Side-chain replacements in a nanobody against an archaeal pilus assembly protein

The surface covered by the nanobody combined helices and loops of an archaeal pilus assembly protein. It included an acidic cluster, hydrophobic side chains and an exposed tryptophan, and was bordered by basic residues. All structures and effects on binding described here were computed, and however plausible, none was measured.

Target sequence: MYADTDFFLALLKKNDWLKRNAERIYKNYKNEMWTSGLTLNELILISYREGNDPIEIVEKASRLIEIREPIIGTEGYLSACYLMKKYDMTPFDALHAVYCGKDAIISSDKKYDEIGLKRIKLEEK

Starting nanobody: EVQLVESGGGLVQPGGSLRLSCAASGFTFRRYYMSWVRQAPGKGLEWVSYISSSGSSTNYADSVKGRFTISRDNSKNTLYLQMNSLRAEDTASYYCARNFLRRHTIDVWGQGTLVTVSS

Folding the sequences together gives this model.
Amino acid sequence: MYADTDFFLALLKKNDWLKRNAERIYKNYKNEMWTSGLTLNELILISYREGNDPIEIVEKASRLIEIREPIIGTEGYLSACYLMKKYDMTPFDALHAVYCGKDAIISSDKKYDEIGLKRIKLEEK
Amino acid sequence: EVQLVESGGGLVQPGGSLRLSCAASGFTFRRYYMSWVRQAPGKGLEWVSYISSSGSSTNYADSVKGRFTISRDNSKNTLYLQMNSLRAEDTASYYCARNFLRRHTIDVWGQGTLVTVSS
């Protein structure tokens, strides 16, 4: 199952409102979880914006969950653009959906339900 | 230049209702997720709710589910929080917030509006 960047933020931030839910999901599914380099890119951008150490955050994320680097090609990027246009998705949410492929996605965003992905609901206990 | 200005706070009795507004300027409002965050006196920040850029997806903290409704009007660049069945523990400064990149990160804050729930 694919974890988007929100899962990592919920798990790693001290006071995130979804932290307990993220910890429960991690405990139950950590050996079946993966994410892409897109998550690492977002964590780096967030670290830069917040003044945090990006090395520390990337190292933590890479120890928690398998990082896969699927090659989605130009076709994958065009599919993400289609999702943005049709479903009014933000760029990175659309790219997460493309990287996720046929897997279930761990996220708190109901938009993934609308596009037909199977979602593990981060917002539910 | 980027600004979020909250309004609608005040004194209300338990069980009452209040509607907060947040006027956004200086950015393309319809492209951003937005959040409400509150801070009770002497406590840390508590996330209350977020809403997607189109308004089609919302989420709430357990403490406010069923009582609070987040909404937005992209034609007016305005975010709303309808608060019903208010309780003393809802007393806080309520902040309008613009999410950066993710639903869990915030890069712009309003100045806050005080809500006091007291008998």
């Amino acid at each position: 199952m694919y974890a988007d960047t929100d899962f990592f933020l919920a798990l790693l931030k001290k006071n995130d409102w979804l932290k307990r839910n993220a910890e429960r999901i991690y405990k139950n599914y950590k050996n079946e979880m993966w994410t892409s380099g897109l998550t690492l890119n977002e964590l780096i951008l967030i670290s830069y914006r917040e003044g945090n150490d990006p090395i520390e955050i990337v190292e933590k994320a890479s120890r928690l969950i398998e990082i896969r680097e699927p090659i989605i090609g130009t076709e994958g990027y065009l599919s993400a653009c289609y999702l943005m246009k049709k479903y009014d998705m933000t760029p990175f949410d659309a790219l997460h959906a493309v990287y996720c492929g046929k897997d279930a996605i761990i996220s708190s965003d109901k938009k993934y339900d609308e596009i037909g992905l199977k979602r593990i609901k981060l917002e539910e206990k | 230049e980027v600004q979020l200005v909250e309004s609608g706070g005040g004194l209300v009795q338990p069980g009452g209702s209040l509607r907060l507004s947040c006027a956004a300027s200086g950015f393309t409002f319809r492209r951003y997720y937005m959040s409400w965050v509150r801070q009770a006196p002497g406590k840390g920040l508590e996330w209350v709710s977020y809403i997607s850029s189109s308004g089609s997806s919302t989420n709430y903290a357990d403490s406010v589910k069923g009582r609070f409704t987040i909404s937005r009007d992209n034609s007016k660049n305005t975010l709303y929080l309808q608060m019903n069945s208010l309780r003393a523990e809802d007393t806080a400064s309520y902040y309008c917030a613009r999410n950066f990149l993710r639903r869990h990160t915030i890069d712009v804050w309003g100045q806050g509006t005080l809500v006091t729930v007291s008998s």

Residues were numbered sequentially along each chain, without an antibody numbering scheme. Each candidate was made from, and compared with, the best design so far, termed the parent sequence. All replacements were in the nanobody.

The first candidate combined Y33I, Y50F and R102W. Tyr33 in CDR1 had touched target Thr90 and hydrogen-bonded to Asp109, while Tyr50 in CDR2 met target Trp17 and the Ser108 backbone. Arg102 in CDR3 formed salt bridges with target Asp4, Asp6, Glu42 and Asp93. The modelled interface deteriorated, and no reliable pose emerged. Losing two hydroxyls and a charge facing the acidic cluster probably contributed.

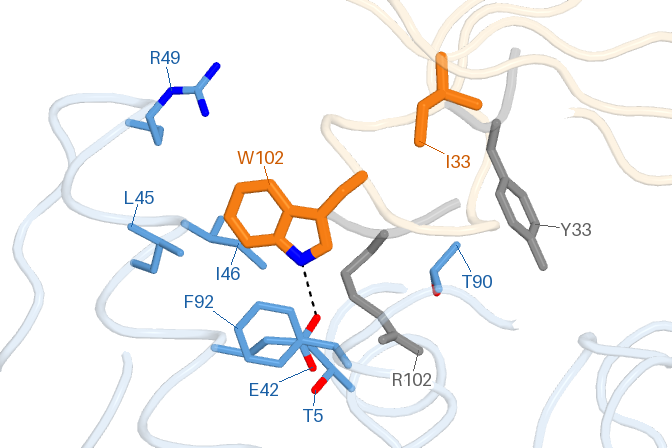
R102W and Y33I near target Glu42, Ile46 and Thr90, with old side chains gray, new ones orange and target residues blue. These views use one predicted model apiece and draw its polar contacts as dashes; the text follows the consensus of the predictions, so the two can differ.

Y33H, N59Y and D107P came next. Besides Tyr33, these altered Asn59 in CDR2, which lay against target Glu123, and Asp107 in CDR3, which paired with target Arg49. The modelled interface deteriorated, leaving the placement uncertain. Proline could not have kept that salt bridge, although its effect was not isolated.

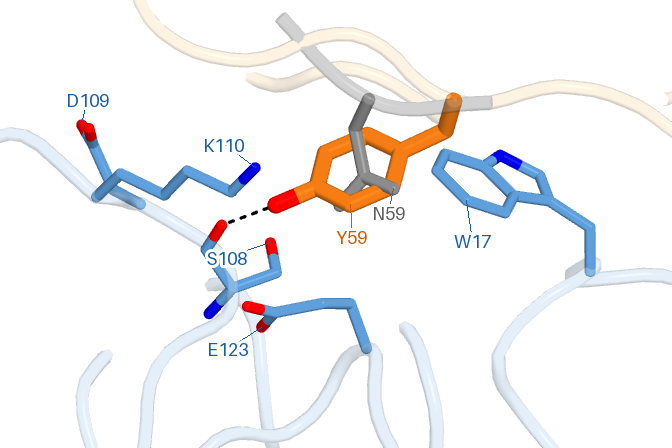
N59Y near target Lys110 and Glu123.

R102K, R103P and H104Y rewrote the middle of CDR3. Both arginines had engaged the target's acidic cluster, and His104 had touched target residues including Lys13, Asp16, Trp17 and Leu18. The modelled interface improved greatly, and this candidate became the parent sequence. Lys102 bridged target Asp4, Glu42 and Asp93, Pro103 rested on Asp109, and Tyr104 lay against Trp17, Leu18, Ser108 and Glu123. Framework Val37 and Leu45 gained contacts with target Trp17, and Tyr50 exchanged that tryptophan for a bond to the target's Lys110 backbone. Contacts with target Thr90 and Lys125 were lost. Proline may have stiffened the loop into a better fit, but credit belonged to the three replacements jointly.

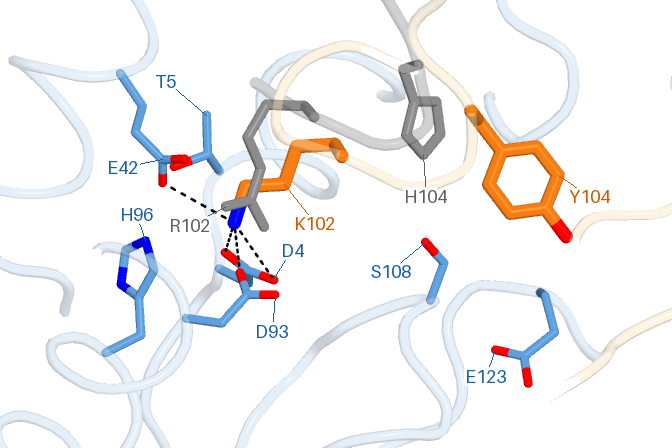
R102K and H104Y with target Asp4, Glu42, Asp93, Ser108 and Glu123.

S54Y enlarged a CDR2 serine that only grazed target Asp88 and Lys111. The modelled interface deteriorated sharply, with no dependable pose. The serine's sparse contacts did not explain this.

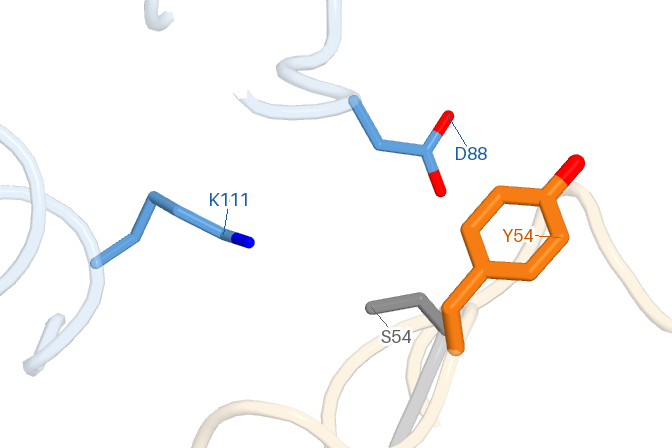
S54Y overlaid on the parent pose, near target Asp88 and Lys111.

In the candidate carrying S56G, F100H and P103I, Ser56 had hydrogen-bonded to target Lys111 and Glu114, Phe100 had covered Ile46 and Arg49, and Pro103 had met Asp109. A large deterioration of the modelled interface followed. No placement was convincing, perhaps because both loops had become more flexible while losing a hydroxyl and some hydrophobic surface.

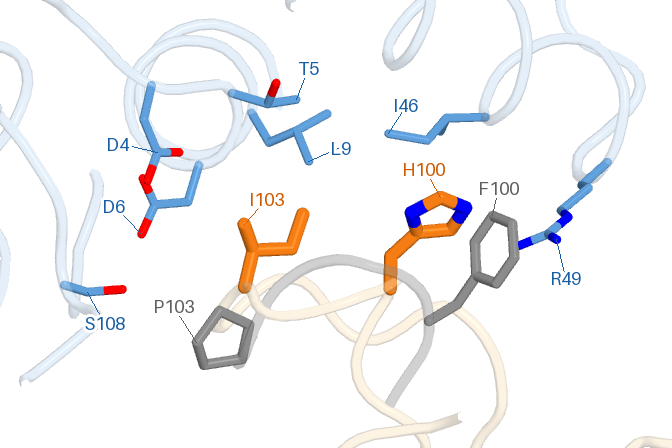
F100H and P103I near target Asp6, Ile46 and Arg49.

Y33D, F100E and I106L changed the residues facing target Asp109, the Ile46 and Arg49 pair, and Trp17, respectively. The modelled interface deteriorated severely and the pose became unreliable. Two added carboxylates plausibly suited neither the aspartate nor the nonpolar isoleucine.

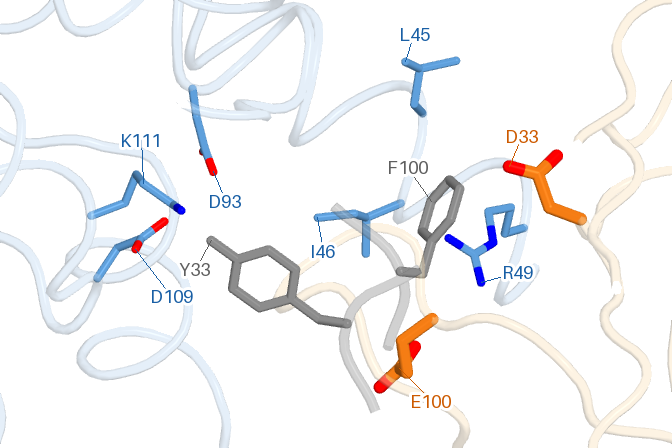
F100E and Y33D near target Ile46, Arg49 and Asp109.

Y50F, S56K and N59D altered CDR2 residues that hydrogen-bonded, in order, to the target's Ser108 and Lys110 backbone, to Lys111 and Glu114, and to Glu123. The modelled interface deteriorated markedly. Without a trustworthy pose, the likely causes were a missing hydroxyl and like charges placed near target Lys111 and Glu123.

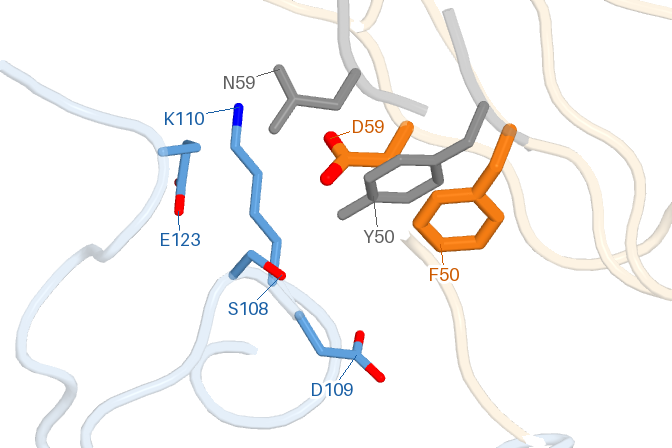
N59D and Y50F near target Ser108, Lys110 and Glu123.

Another candidate joined Y33W, S56H and F100N, at positions contacting target Asp109, Lys111 and Glu114, and Ile46 and Arg49. Here the modelled interface deteriorated greatly, and no clear arrangement was found. Larger rings may have disrupted the hydrogen bonds, while asparagine offered little nonpolar surface.

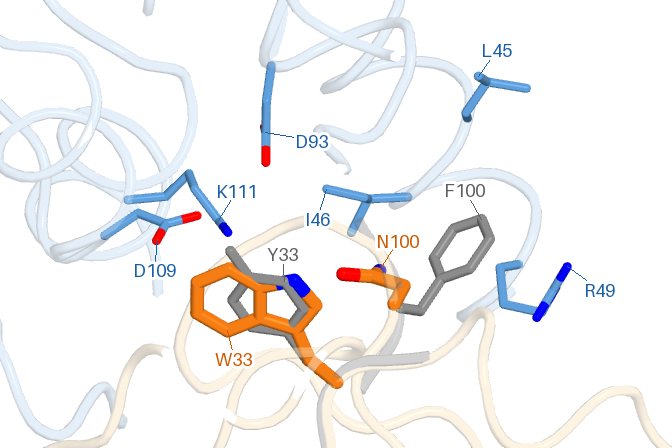
F100N and Y33W overlaid on the parent pose, near target Ile46, Arg49 and Asp109.

S54D, S57G and K102R replaced the serine near target Asp88, a serine bonded to Glu114, and the lysine in the acidic cluster. The modelled interface deteriorated steeply, without a credible pose. Arginine had formed salt bridges here in the starting design, so the altered loop context or the CDR2 replacements may have been responsible.

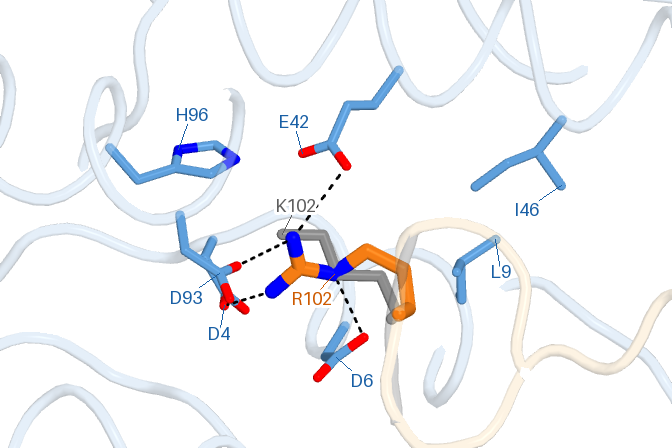
K102R among target Asp4, Asp6, Glu42 and Asp93.

R31N, S54Y and S57V were then combined. Arg31 in CDR1 had no persistent target contact, Ser54 skimmed target Asp88 and Lys111, and Ser57 bonded to Glu114. The modelled interface improved, and all three were carried forward. Asn31 remained free of steady contacts, Tyr54 lay on target Asp88, and Val57 nestled against Lys110, Lys111 and Glu114, probably exploiting their aliphatic stems. Since S54Y alone had been harmful, its effect apparently depended on the accompanying replacements.

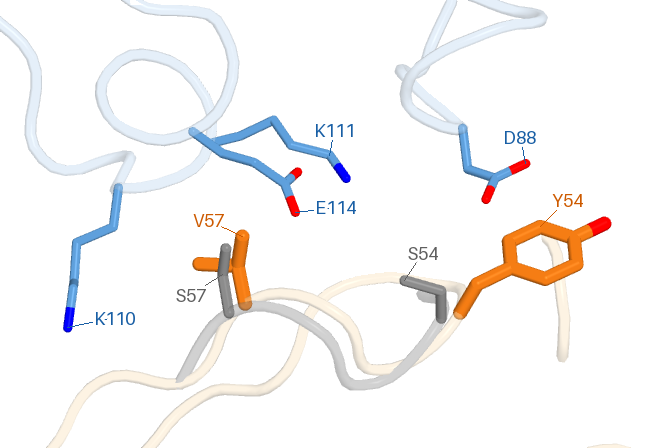
S57V and S54Y with target Asp88, Lys110, Lys111 and Glu114.

Y33I, F100Y and D107N changed the partners of target Asp109, of Ile46 and Arg49, and of the Arg49 charge. The modelled interface deteriorated substantially, and the nanobody could not be placed reliably. Removing both a hydrogen bond and a salt bridge was a plausible cause.

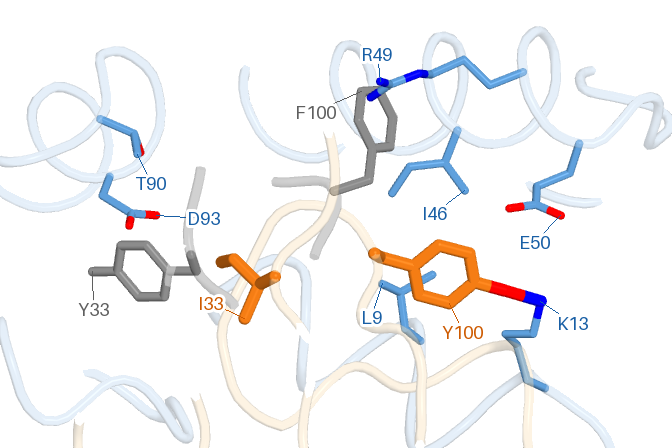
F100Y and Y33I near target Ile46, Arg49 and Thr90.

N59Q added one methylene to an amide that touched target Lys110 and hydrogen-bonded to Glu123. The modelled interface deteriorated. Gln59 kept both interactions and also leaned on Glu123, so the contacts left the result unexplained, though the shorter amide may have fitted with less strain.

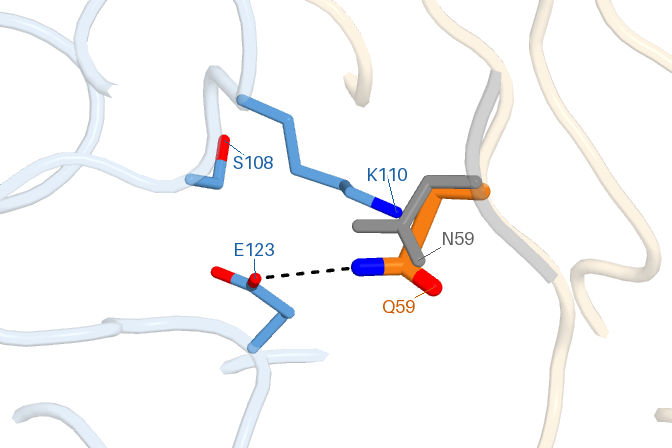
N59Q beside target Lys110 and Glu123.

L101K, K102N and P103H returned to CDR3, where Leu101 sat among target Glu42, Leu45, Ile46 and Phe92, Lys102 met the acidic cluster and Pro103 touched Asp109. The deterioration of the modelled interface was large, and no secure pose remained. The positive charge had in effect moved from an acidic site to a largely hydrophobic one, probably suiting neither.

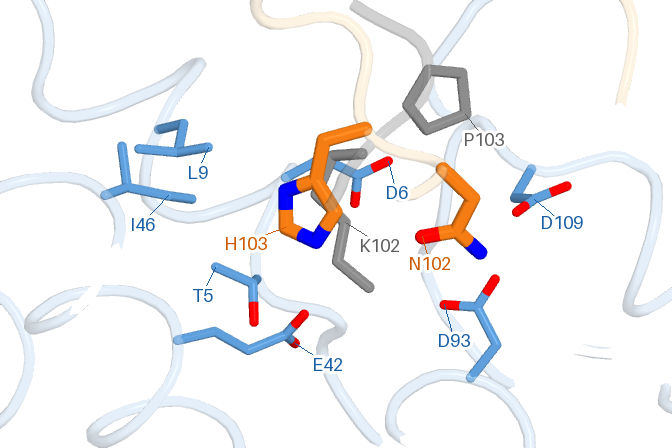
K102N and P103H overlaid on the parent pose, near target Glu42, Asp93 and Asp109.

V57Y, K102G and Y104V altered the valine against target Lys110, Lys111 and Glu114, the salt-bridging lysine, and the ring beside target Trp17 and Leu18. The modelled interface deteriorated heavily. The pose was unresolved, consistent with CDR3 losing both its charged anchor and aromatic packing.

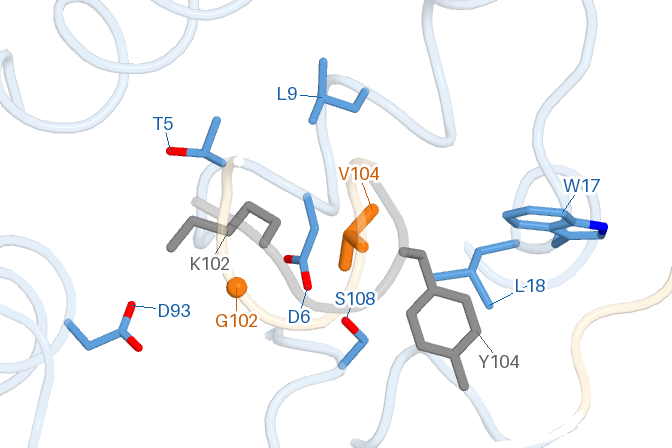
K102G and Y104V overlaid on the parent pose, near target Trp17, Leu18 and Asp93.

With S56H, P103D and Y104L, the contacts at stake involved target Lys111 and Glu114, Asp109, and the surface around Trp17. The modelled interface deteriorated sharply, giving no dependable placement. An aspartate beside target Asp109 may have been repelled, and leucine lacked the tyrosine's reach.

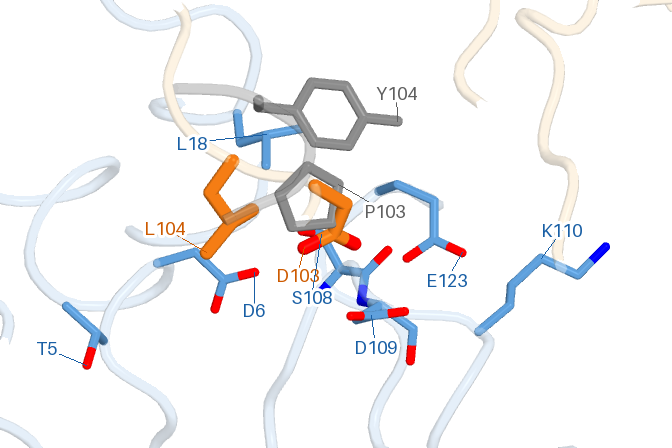
Y104L and P103D overlaid on the parent pose, near target Leu18, Asp109 and Glu123.

F100Q, K102L and D107Q replaced the ring over target Ile46 and the two residues pairing with the acidic cluster and Arg49. Again the modelled interface deteriorated greatly, with its geometry left in doubt. Neutralising both sets of salt bridges probably contributed.

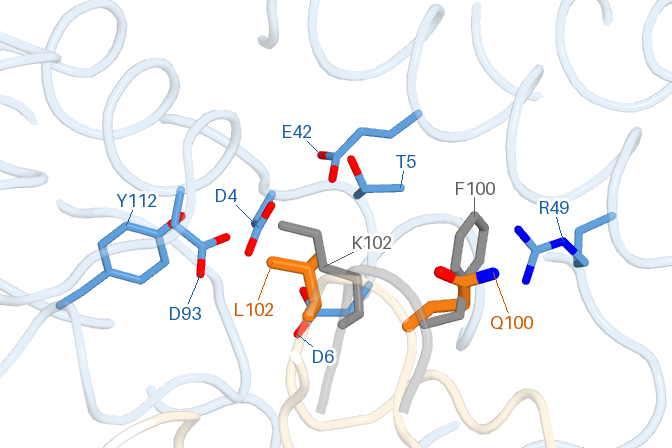
K102L and F100Q overlaid on the parent pose, near target Asp4, Glu42, Arg49 and Asp93.

S53L replaced a CDR2 serine that just brushed target Thr90. The modelled interface improved, and the leucine entered the parent sequence. Leu53 settled against Thr90, suggesting that the larger nonpolar side chain filled space the serine had left open.

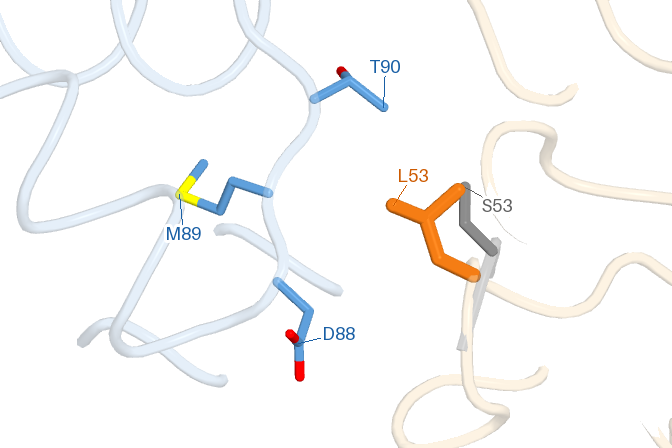
S53L near target Asp88, Met89 and Thr90.

N59T, F100Y and L101I made conservative changes to residues facing target Lys110 and Glu123, Ile46 and Arg49, and the patch containing Phe92. The modelled interface deteriorated markedly. Tyr100 retained its partners, but Thr59 lost target Glu123 and Ile101 lost Phe92. Val57 also parted from target Glu114, and the Thr58 backbone from Lys110. The two β-branched side chains probably lacked the necessary reach or shape.

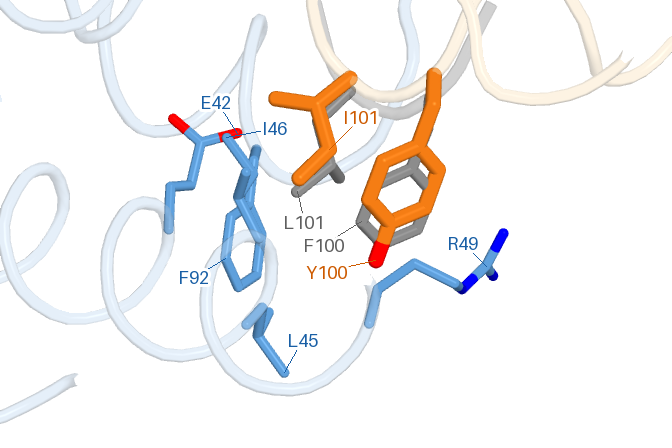
L101I and F100Y with target Leu45, Ile46, Arg49 and Phe92.

The best design therefore carried R31N, S53L, S54Y, S57V, R102K, R103P and H104Y. Its modelled interface was confidently predicted and greatly improved over the start.

Final nanobody: EVQLVESGGGLVQPGGSLRLSCAASGFTFRNYYMSWVRQAPGKGLEWVSYISLYGSVTNYADSVKGRFTISRDNSKNTLYLQMNSLRAEDTASYYCARNFLKPYTIDVWGQGTLVTVSS

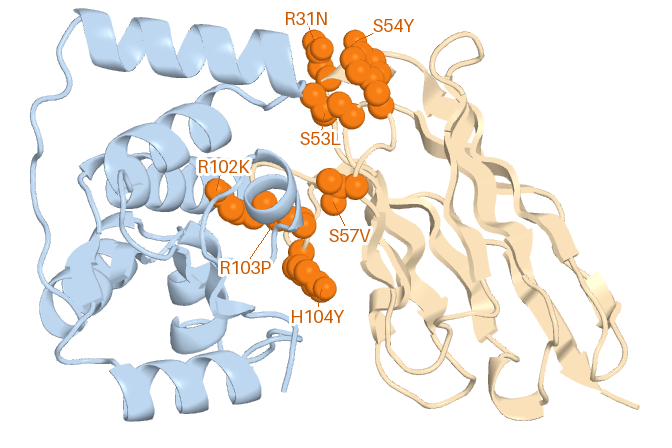
The final complex, with the target pale blue, the nanobody pale orange and side chains differing from the start as orange spheres.

The predictions favored a CDR3 with lysine at 102 in the target's acidic cluster, followed by proline and a tyrosine beside target Trp17, which the framework also contacted. They favored hydrophobic Phe100 and Leu101 over the target's Ile46 and Phe92 patch, and acidic Asp107 opposite target Arg49. Tyr33, Tyr50, Ser56 and Asn59 supplied hydrogen bonds along target Ser108 to Glu114 and at Glu123, while Leu53, Val57 and, conditionally, Tyr54 added packing. Although most replacements were tested only in combination, the predictions argued against neutralising the salt bridges, placing like charges together, making the hydrophobic anchors polar, or lengthening the amide at 59.